# Mutating a helical minibinder against a probable S-methyl-5'-thioinosine phosphorylase

The target is a probable S-methyl-5'-thioinosine phosphorylase. The site combines a helical stretch near its C-terminus with loops, a short helix and a strand near its N-terminus, and the 63-residue binder lays two helices across it. All structures and binding effects described here, however plausible, are computed predictions rather than measurements.

Target sequence: MQTIALAVIGGTGVYTLSQFDDVQVYEVETLYGRPSGPIRVGMLFGQRVAFFARHGEEHALPPHKINYRANIAALQQLGVSRVLALNTVGGINEAFGPRTLVCPDQLIDYTWGRVSTFCEEVGSEVLHVDFGHPYSPLLRGCLLRAARDVDVSLVEYGCYGVTQGPRLETIAEIDRLRRDGCDLVGMTGMPEAALAREKGLEYACLGIVSNWAAGCGDGAEITMGEILSNVATAFSCLPELISKVARE

Starting binder: SRSEREREIFREMQEEIEEAAEEFEEFIEEEGGSMSDAELMSLLAEFQDAVGDIIRRYQRRLQ

Predicted structure:
Amino acid sequence: MQTIALAVIGGTGVYTLSQFDDVQVYEVETLYGRPSGPIRVGMLFGQRVAFFARHGEEHALPPHKINYRANIAALQQLGVSRVLALNTVGGINEAFGPRTLVCPDQLIDYTWGRVSTFCEEVGSEVLHVDFGHPYSPLLRGCLLRAARDVDVSLVEYGCYGVTQGPRLETIAEIDRLRRDGCDLVGMTGMPEAALAREKGLEYACLGIVSNWAAGCGDGAEITMGEILSNVATAFSCLPELISKVARE
Amino acid sequence: SRSEREREIFREMQEEIEEAAEEFEEFIEEEGGSMSDAELMSLLAEFQDAVGDIIRRYQRRLQ
Repeated sequence: MQTIALAVIGGTGVYTLSQFDDVQVYEVETLYGRPSGPIRVGMLFGQRVAFFARHGEEHALPPHKINYRANIAALQQLGVSRVLALNTVGGINEAFGPRTLVCPDQLIDYTWGRVSTFCEEVGSEVLHVDFGHPYSPLLRGCLLRAARDVDVSLVEYGCYGVTQGPRLETIAEIDRLRRDGCDLVGMTGMPEAALAREKGLEYACLGIVSNWAAGCGDGAEITMGEILSNVATAFSCLPELISKVARE
Repeated sequence: SRSEREREIFREMQEEIEEAAEEFEEFIEEEGGSMSDAELMSLLAEFQDAVGDIIRRYQRRLQ
């Protein structure tokens, strides 16, 4: 199998790439069950890139029902070594308003009840992965350089507070996240990052701020249309940005 | 490194995608208040298809 330079895991609204020519579709079975959907591998400006919809291609999986272990295992089985996660997030800190692109460097896991490790059986060897820096500095570096090369404004830091969902957070919950040091909030950053680390994959996040978190910004209610509009603004740079990351 | 021709092709592609995104945004602003979430998701799929077509055209120019 030819080397896959990069895998991109995305949510609904950031997938523009399922329509490539020469796309090969892989239905992967894993020891942890079925992934959210097929993995689509194609050529993006000379780089072999895998694309994968974490919510499924029809967006049927809520964040807490995603089989993150199957997803990560499937990518590894295809020979992926580097994963760029696209996350639609809410902004908490004033610097992280709608339409901001972010490469966070930290996260806090507020999720619960998600199956979050490959180390499941009693008596199996226990792997205590180092997770003080949850994102790969090498892959983050690739993304930061790629953004500069294509003249894309990218916030080069941030702490991603990962919540359980599917309901949105209360104002008080966002106030807690802010006091804890979170700049962003979303529902799909964990356990994905930790599982990628357990499998030895380089993993980094590109956050797309679609809205202000509850009680932040000007307080206006956000609609689905506004979320989609804000994400669509980011689409123009994604193909070039992704291909540059993959080329490194 | 990338040639000057490749940079121009990428710039042209980015401009077409931006134009498509602006049309999508304008339609959402004008009609989105009367659309269901299902209708909005269908419109998103149409937008994604359009962007995919743009990318495919520009990739062929680089082959």

Each step mutates the baseline, meaning the best design so far, and every mutation is in the binder.

1. Q14R replaces a first-helix glutamine that rests against target Ser236. In the prediction, the variant looks like a far worse binder than the starting design, which remains the baseline. No reliable pose emerges, so contacts cannot explain the loss.

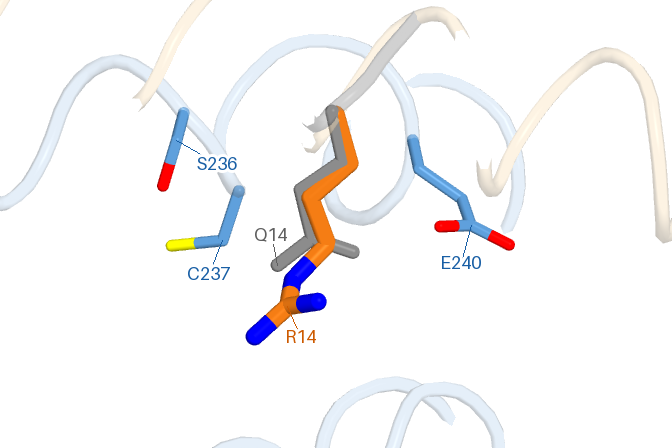
Q14R laid onto the baseline pose near target Ser236 and Glu240, with the old side chain gray, the new one orange and target residues blue. Here and below, any dashes link polar atoms that lie close in one sampled model; a bond that most other predictions lack is treated as absent in the text.

2. E18A, L43A and Q48L come together. Binder Glu18 lies against target Ser236, binder Leu43 has no steady partner, and binder Gln48 meets target Tyr15. Computed against the baseline, the outcome is strongly positive for binding, and all three are kept. The alanines contribute little contact, while the new Leu48 nestles against target Gly13, Thr16 and Phe235. Hydrogen bonds to target Thr233 and Gln19 disappear elsewhere. Burying leucine plausibly outweighs those losses, although its contribution is not isolated.

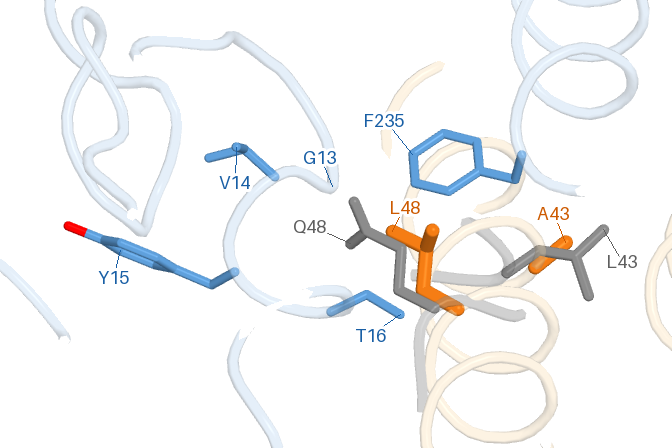
Q48L and L43A, with target Gly13, Tyr15, Thr16 and Phe235.

3. M41K, L44E, L48Q and Q59R alter the second helix. Binder Met41 and Leu44 touch target Leu228, binder Leu48 holds the patch just described, and binder Gln59 hydrogen-bonds to the backbone of target Met43 and Phe45. The set is expected to leave the binder holding the target far less tightly, and is dropped. No convincing complex forms, perhaps because charged or polar groups replace three hydrophobic contacts at once.

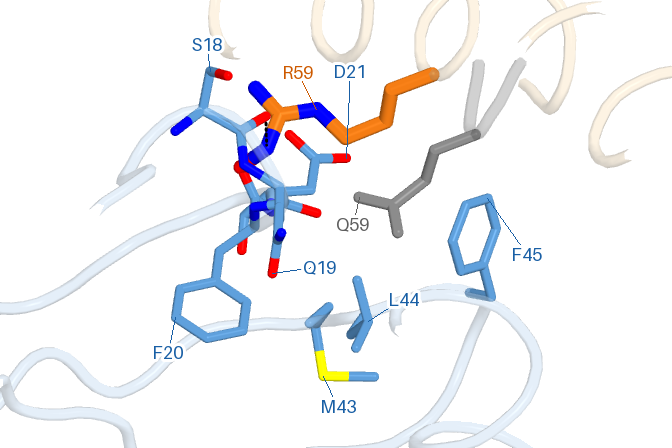
Q59R beside target Phe20, Met43 and Phe45.

4. E25S shortens a glutamate that forms a salt bridge with target Arg99 and touches target Ser229. It makes predicted binding about the same, and the baseline keeps glutamate. Serine gives up the bridge but hydrogen-bonds to target Ser229, which may be a roughly even trade.

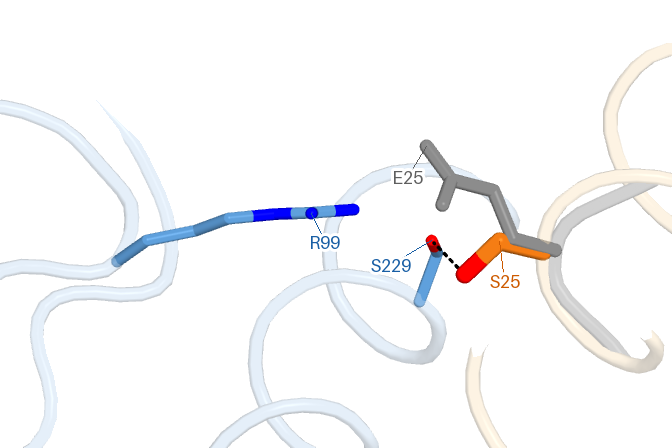
E25S with target Arg99 and Ser229.

5. F10M exchanges a ring seated against target Phe45 and Glu240 for a flexible chain. The model suggests that this leaves affinity lower than before, so the baseline stands. Methionine reaches the same partners, so the contacts alone do not explain the decline; it may fit them less snugly in this background.

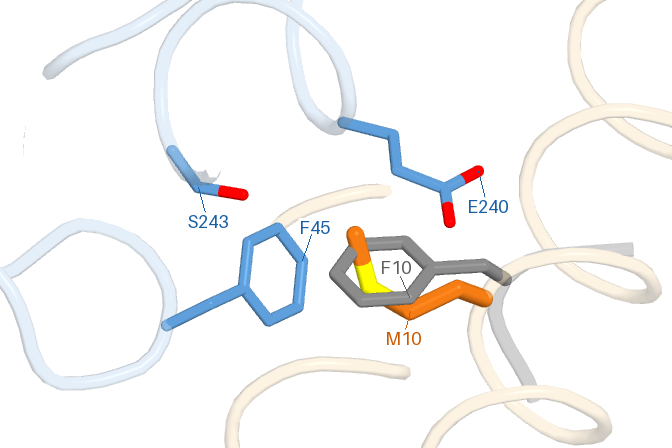
F10M near target Phe45, Glu240 and Ser243.

6. A21R, E25S, L40K and L44T span both helices. Binder Ala21 grazes target Ala232 and Thr233, binder Glu25 pairs with target Arg99, and the two leucines cover target Met224, Gly225 and Leu228. Following these mutations, the modelled complex shows severely impaired binding, and none is kept. There is no trustworthy pose. Since E25S alone is tolerated, suspicion falls on crowding by arginine or the loss of the nonpolar leucines.

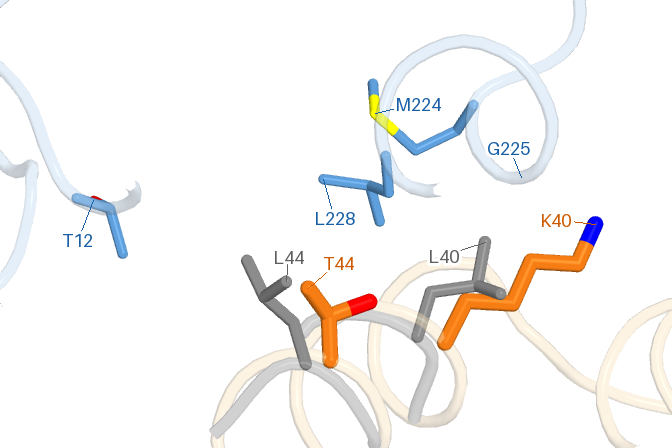
L40K and L44T, with target Thr12, Met224, Gly225 and Leu228.

7. F10W, M13I, E25Y and I28L rework the first helix. Binder Phe10 and Met13 share target Phe45, the methionine also reaching target Pro239; binder Glu25 pairs with target Arg99, and binder Ile28 sits on target Gly225. The variant looks like a much worse binder in the model and is set aside. Tryptophan and leucine both reach more of the target, but isoleucine misses Pro239, tyrosine loses the salt bridge, and several contacts shift elsewhere. The new shapes may disturb how the helices seat, though no single culprit is identifiable.

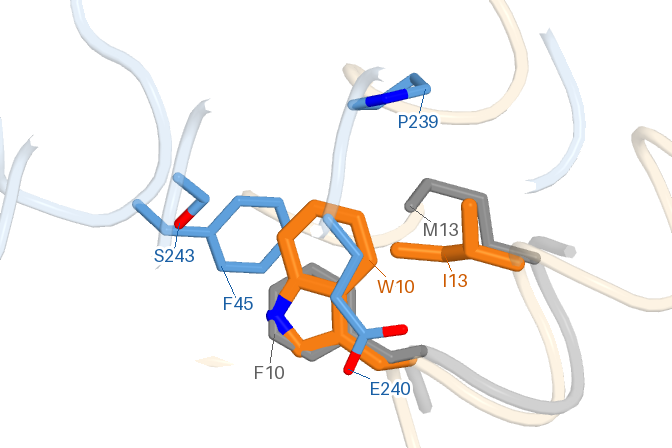
F10W and M13I against target Phe45, Pro239, Glu240 and Ser243.

8. F10M and Q14R return alongside D37N and L62M. Binder Phe10 and Leu62 touch target Phe45, binder Gln14 meets target Ser236 and now hydrogen-bonds to target Glu240, and binder Asp37 brushes target Met224. The computed outcome is positive for binding, and all four enter the baseline. The new Arg14 forms a salt bridge with target Glu240 and a hydrogen bond to the backbone of target Val150. The other three keep their partners, while binder Glu6 loses a bridge to target Arg247. Arginine is a tempting explanation, but Q14R and F10M each hurt alone in earlier baselines, so the gain apparently depends on context.

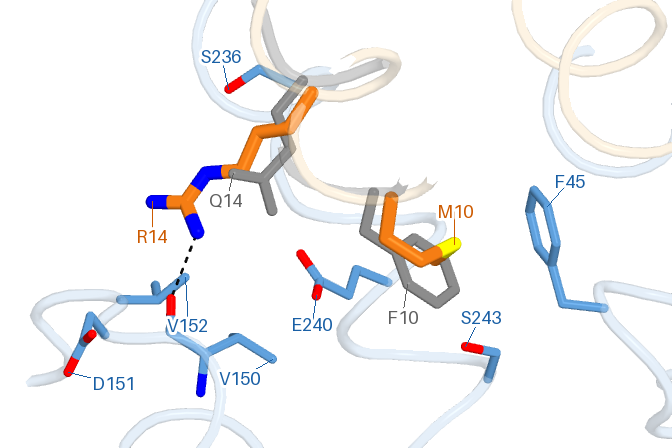
Q14R and F10M, with target Phe45, Val150, Ser236 and Glu240.

9. R14L, E25D and V51A change the arginine paired with target Glu240, the glutamate paired with target Arg99, and a valine touching target Thr16. By prediction, they leave the binder gripping far less tightly, and the baseline holds. The variant cannot be placed with confidence. Leucine cannot make arginine's polar bonds, and the two shorter side chains may fall short of their partners.

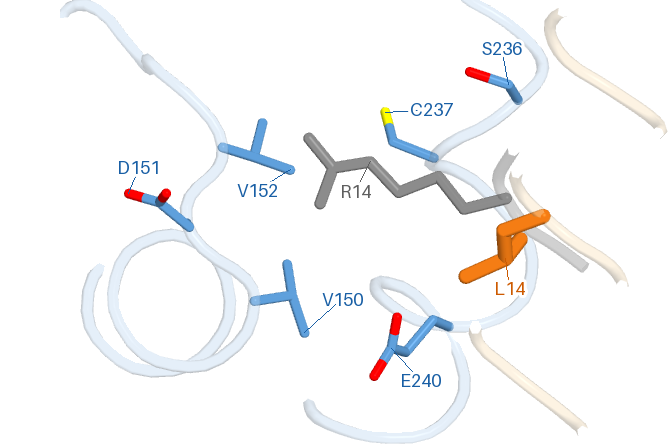
R14L near target Val150, Ser236 and Glu240.

10. A21G, I28L, L44F and F47T come next. The alanine skims target Ala232, the isoleucine meets target Gly225, the leucine touches target Thr12 and Leu228, and the phenylalanine covers target Ala232 and Phe235. Together the mutations make predicted binding much weaker and are discarded. Without a dependable pose the cause is uncertain, but glycine tends to loosen a helix, and threonine offers far less nonpolar surface than a ring.

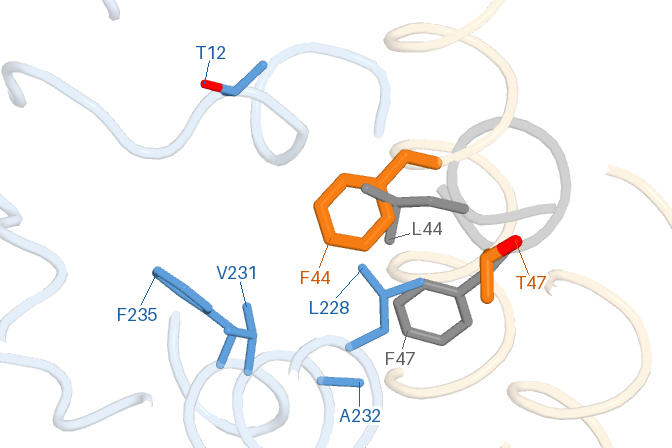
L44F and F47T, with target Thr12, Leu228, Ala232 and Phe235.

11. L40P replaces a second-helix leucine lying over target Met224 and Gly225. The model suggests that this leaves affinity far lower, so leucine stays. No clear binding arrangement appears. Proline lacks the backbone amide hydrogen that a helix uses, so it probably distorts this turn as well as removing leucine's packing.

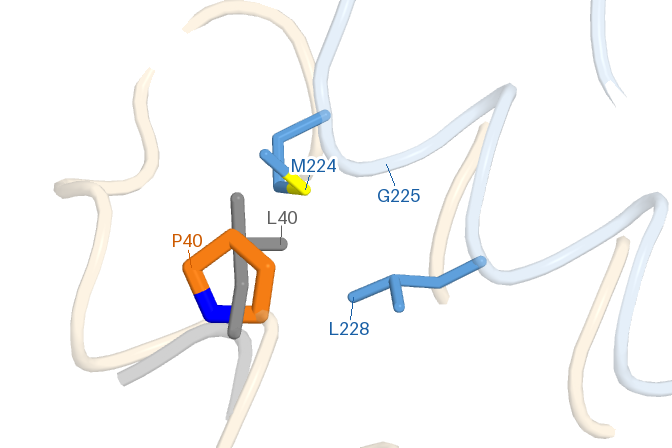
L40P beside target Met224, Gly225 and Leu228.

12. A18S, A21P, L44F and L48F replace two alanines and two leucines. The alanines only graze target Ser236, Ala232 and Thr233. Binder Leu44 meets target Thr12 and Leu228, and binder Leu48 meets target Gly13, Thr16 and Phe235. Following these mutations, the complex shows greatly impaired predicted binding, and the baseline is unchanged. The pose is again uncertain. Proline within the first helix is the obvious suspect, although the added rings could also crowd the interface.

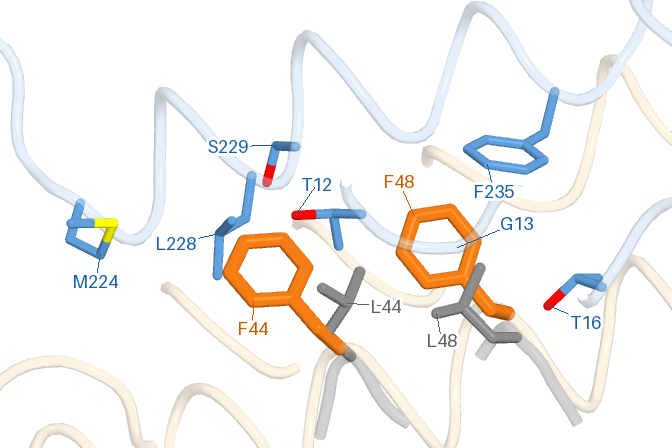
L48F and L44F laid onto the baseline pose, with target Thr12, Gly13, Thr16, Leu228 and Phe235.

13. I55V trims an isoleucine that touches target Leu17 and Pro239. The modelled variant looks like neither a better nor a worse binder, and isoleucine is retained. Valine contacts target Phe20, Phe45 and Pro239, while some packing is lost elsewhere, including that of binder Val51 on target Thr16. The gains and losses may cancel.

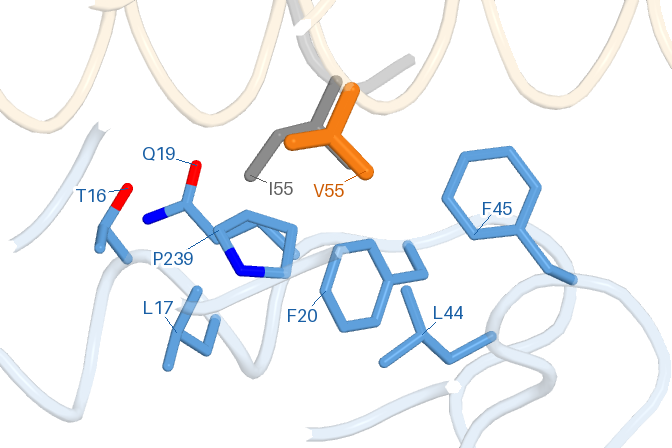
I55V among target Leu17, Phe20, Phe45 and Pro239.

14. I17V makes the same trim in the first helix, where isoleucine rests on target Phe235 and Ser236. Computed against the baseline, the outcome is negative for binding, and the mutation is dropped. Valine keeps both partners, but binder Val51 loses target Thr16, and binder Ile55 shifts from target Leu17 to Phe45. The extra carbon may help seat both helices.

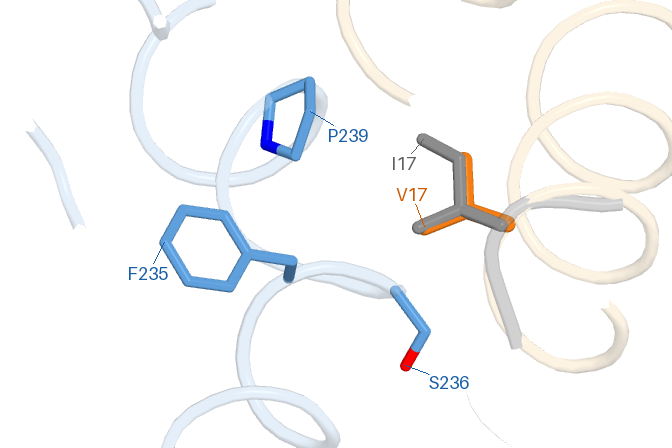
I17V with target Phe235, Ser236 and Pro239.

15. L44F, now alone, enlarges the leucine touching target Thr12 and Leu228. It is predicted to leave the binder holding the target more tightly, and is carried forward. The ring keeps both partners and adds target Ala232, while binder Ala21, Asn37 and Met41 settle against target Ala232, Met224 and Leu228, respectively. It probably fills space that leucine leaves open, which suggests that the losses in steps 10 and 12 arise from its companions or the combinations.

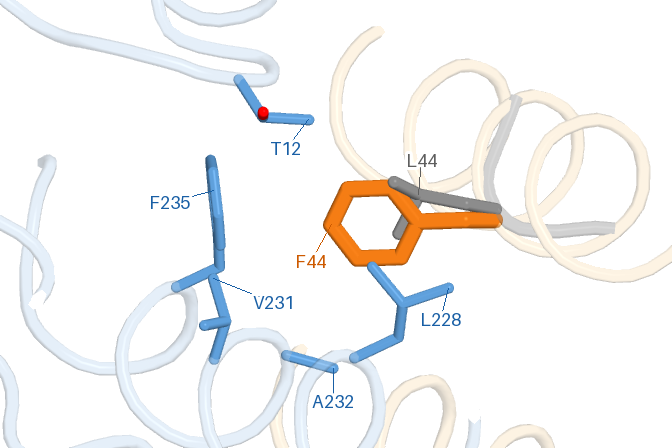
L44F against target Thr12, Leu228 and Ala232.

The best design overall comes from step 15. It carries F10M, Q14R, E18A, D37N, L43A, L44F, Q48L and L62M, and is predicted to bind far better than the start, with a confidently modelled interface.

Final binder: SRSEREREIMREMREEIAEAAEEFEEFIEEEGGSMSNAELMSAFAEFLDAVGDIIRRYQRRMQ

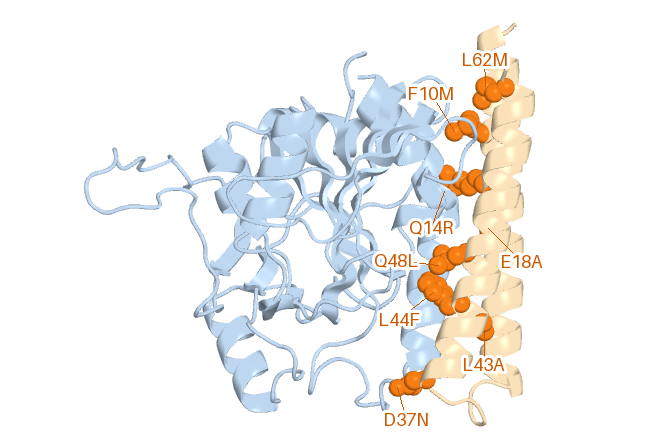
The whole final complex, with the target pale blue, the binder pale orange and side chains that differ from the start as orange spheres.

The predictions favor a broad hydrophobic binder face with polar contacts around it. Phenylalanines at binder positions 24, 44 and 47 cover target Leu228, Ala232 and Phe235, joined by leucines at binder positions 40 and 48 and isoleucine at 17. Single mutations support phenylalanine over leucine at 44 and isoleucine over valine at 17, whereas 55 accepts either isoleucine or valine. Nonpolar side chains at binder positions 10, 13 and 62 surround target Phe45, though methionine at 10, like arginine at 14, succeeds only in combination.

Among the polar contacts, binder Arg14, Arg56 and Gln59 hydrogen-bond to the target backbone, binder Arg60 pairs with target Asp21, and binder Glu25 pairs with target Arg99, although serine serves about as well there. The predictions argue against proline in the helices and, on the evidence of combined mutations, against putting charged or small polar side chains into the hydrophobic face.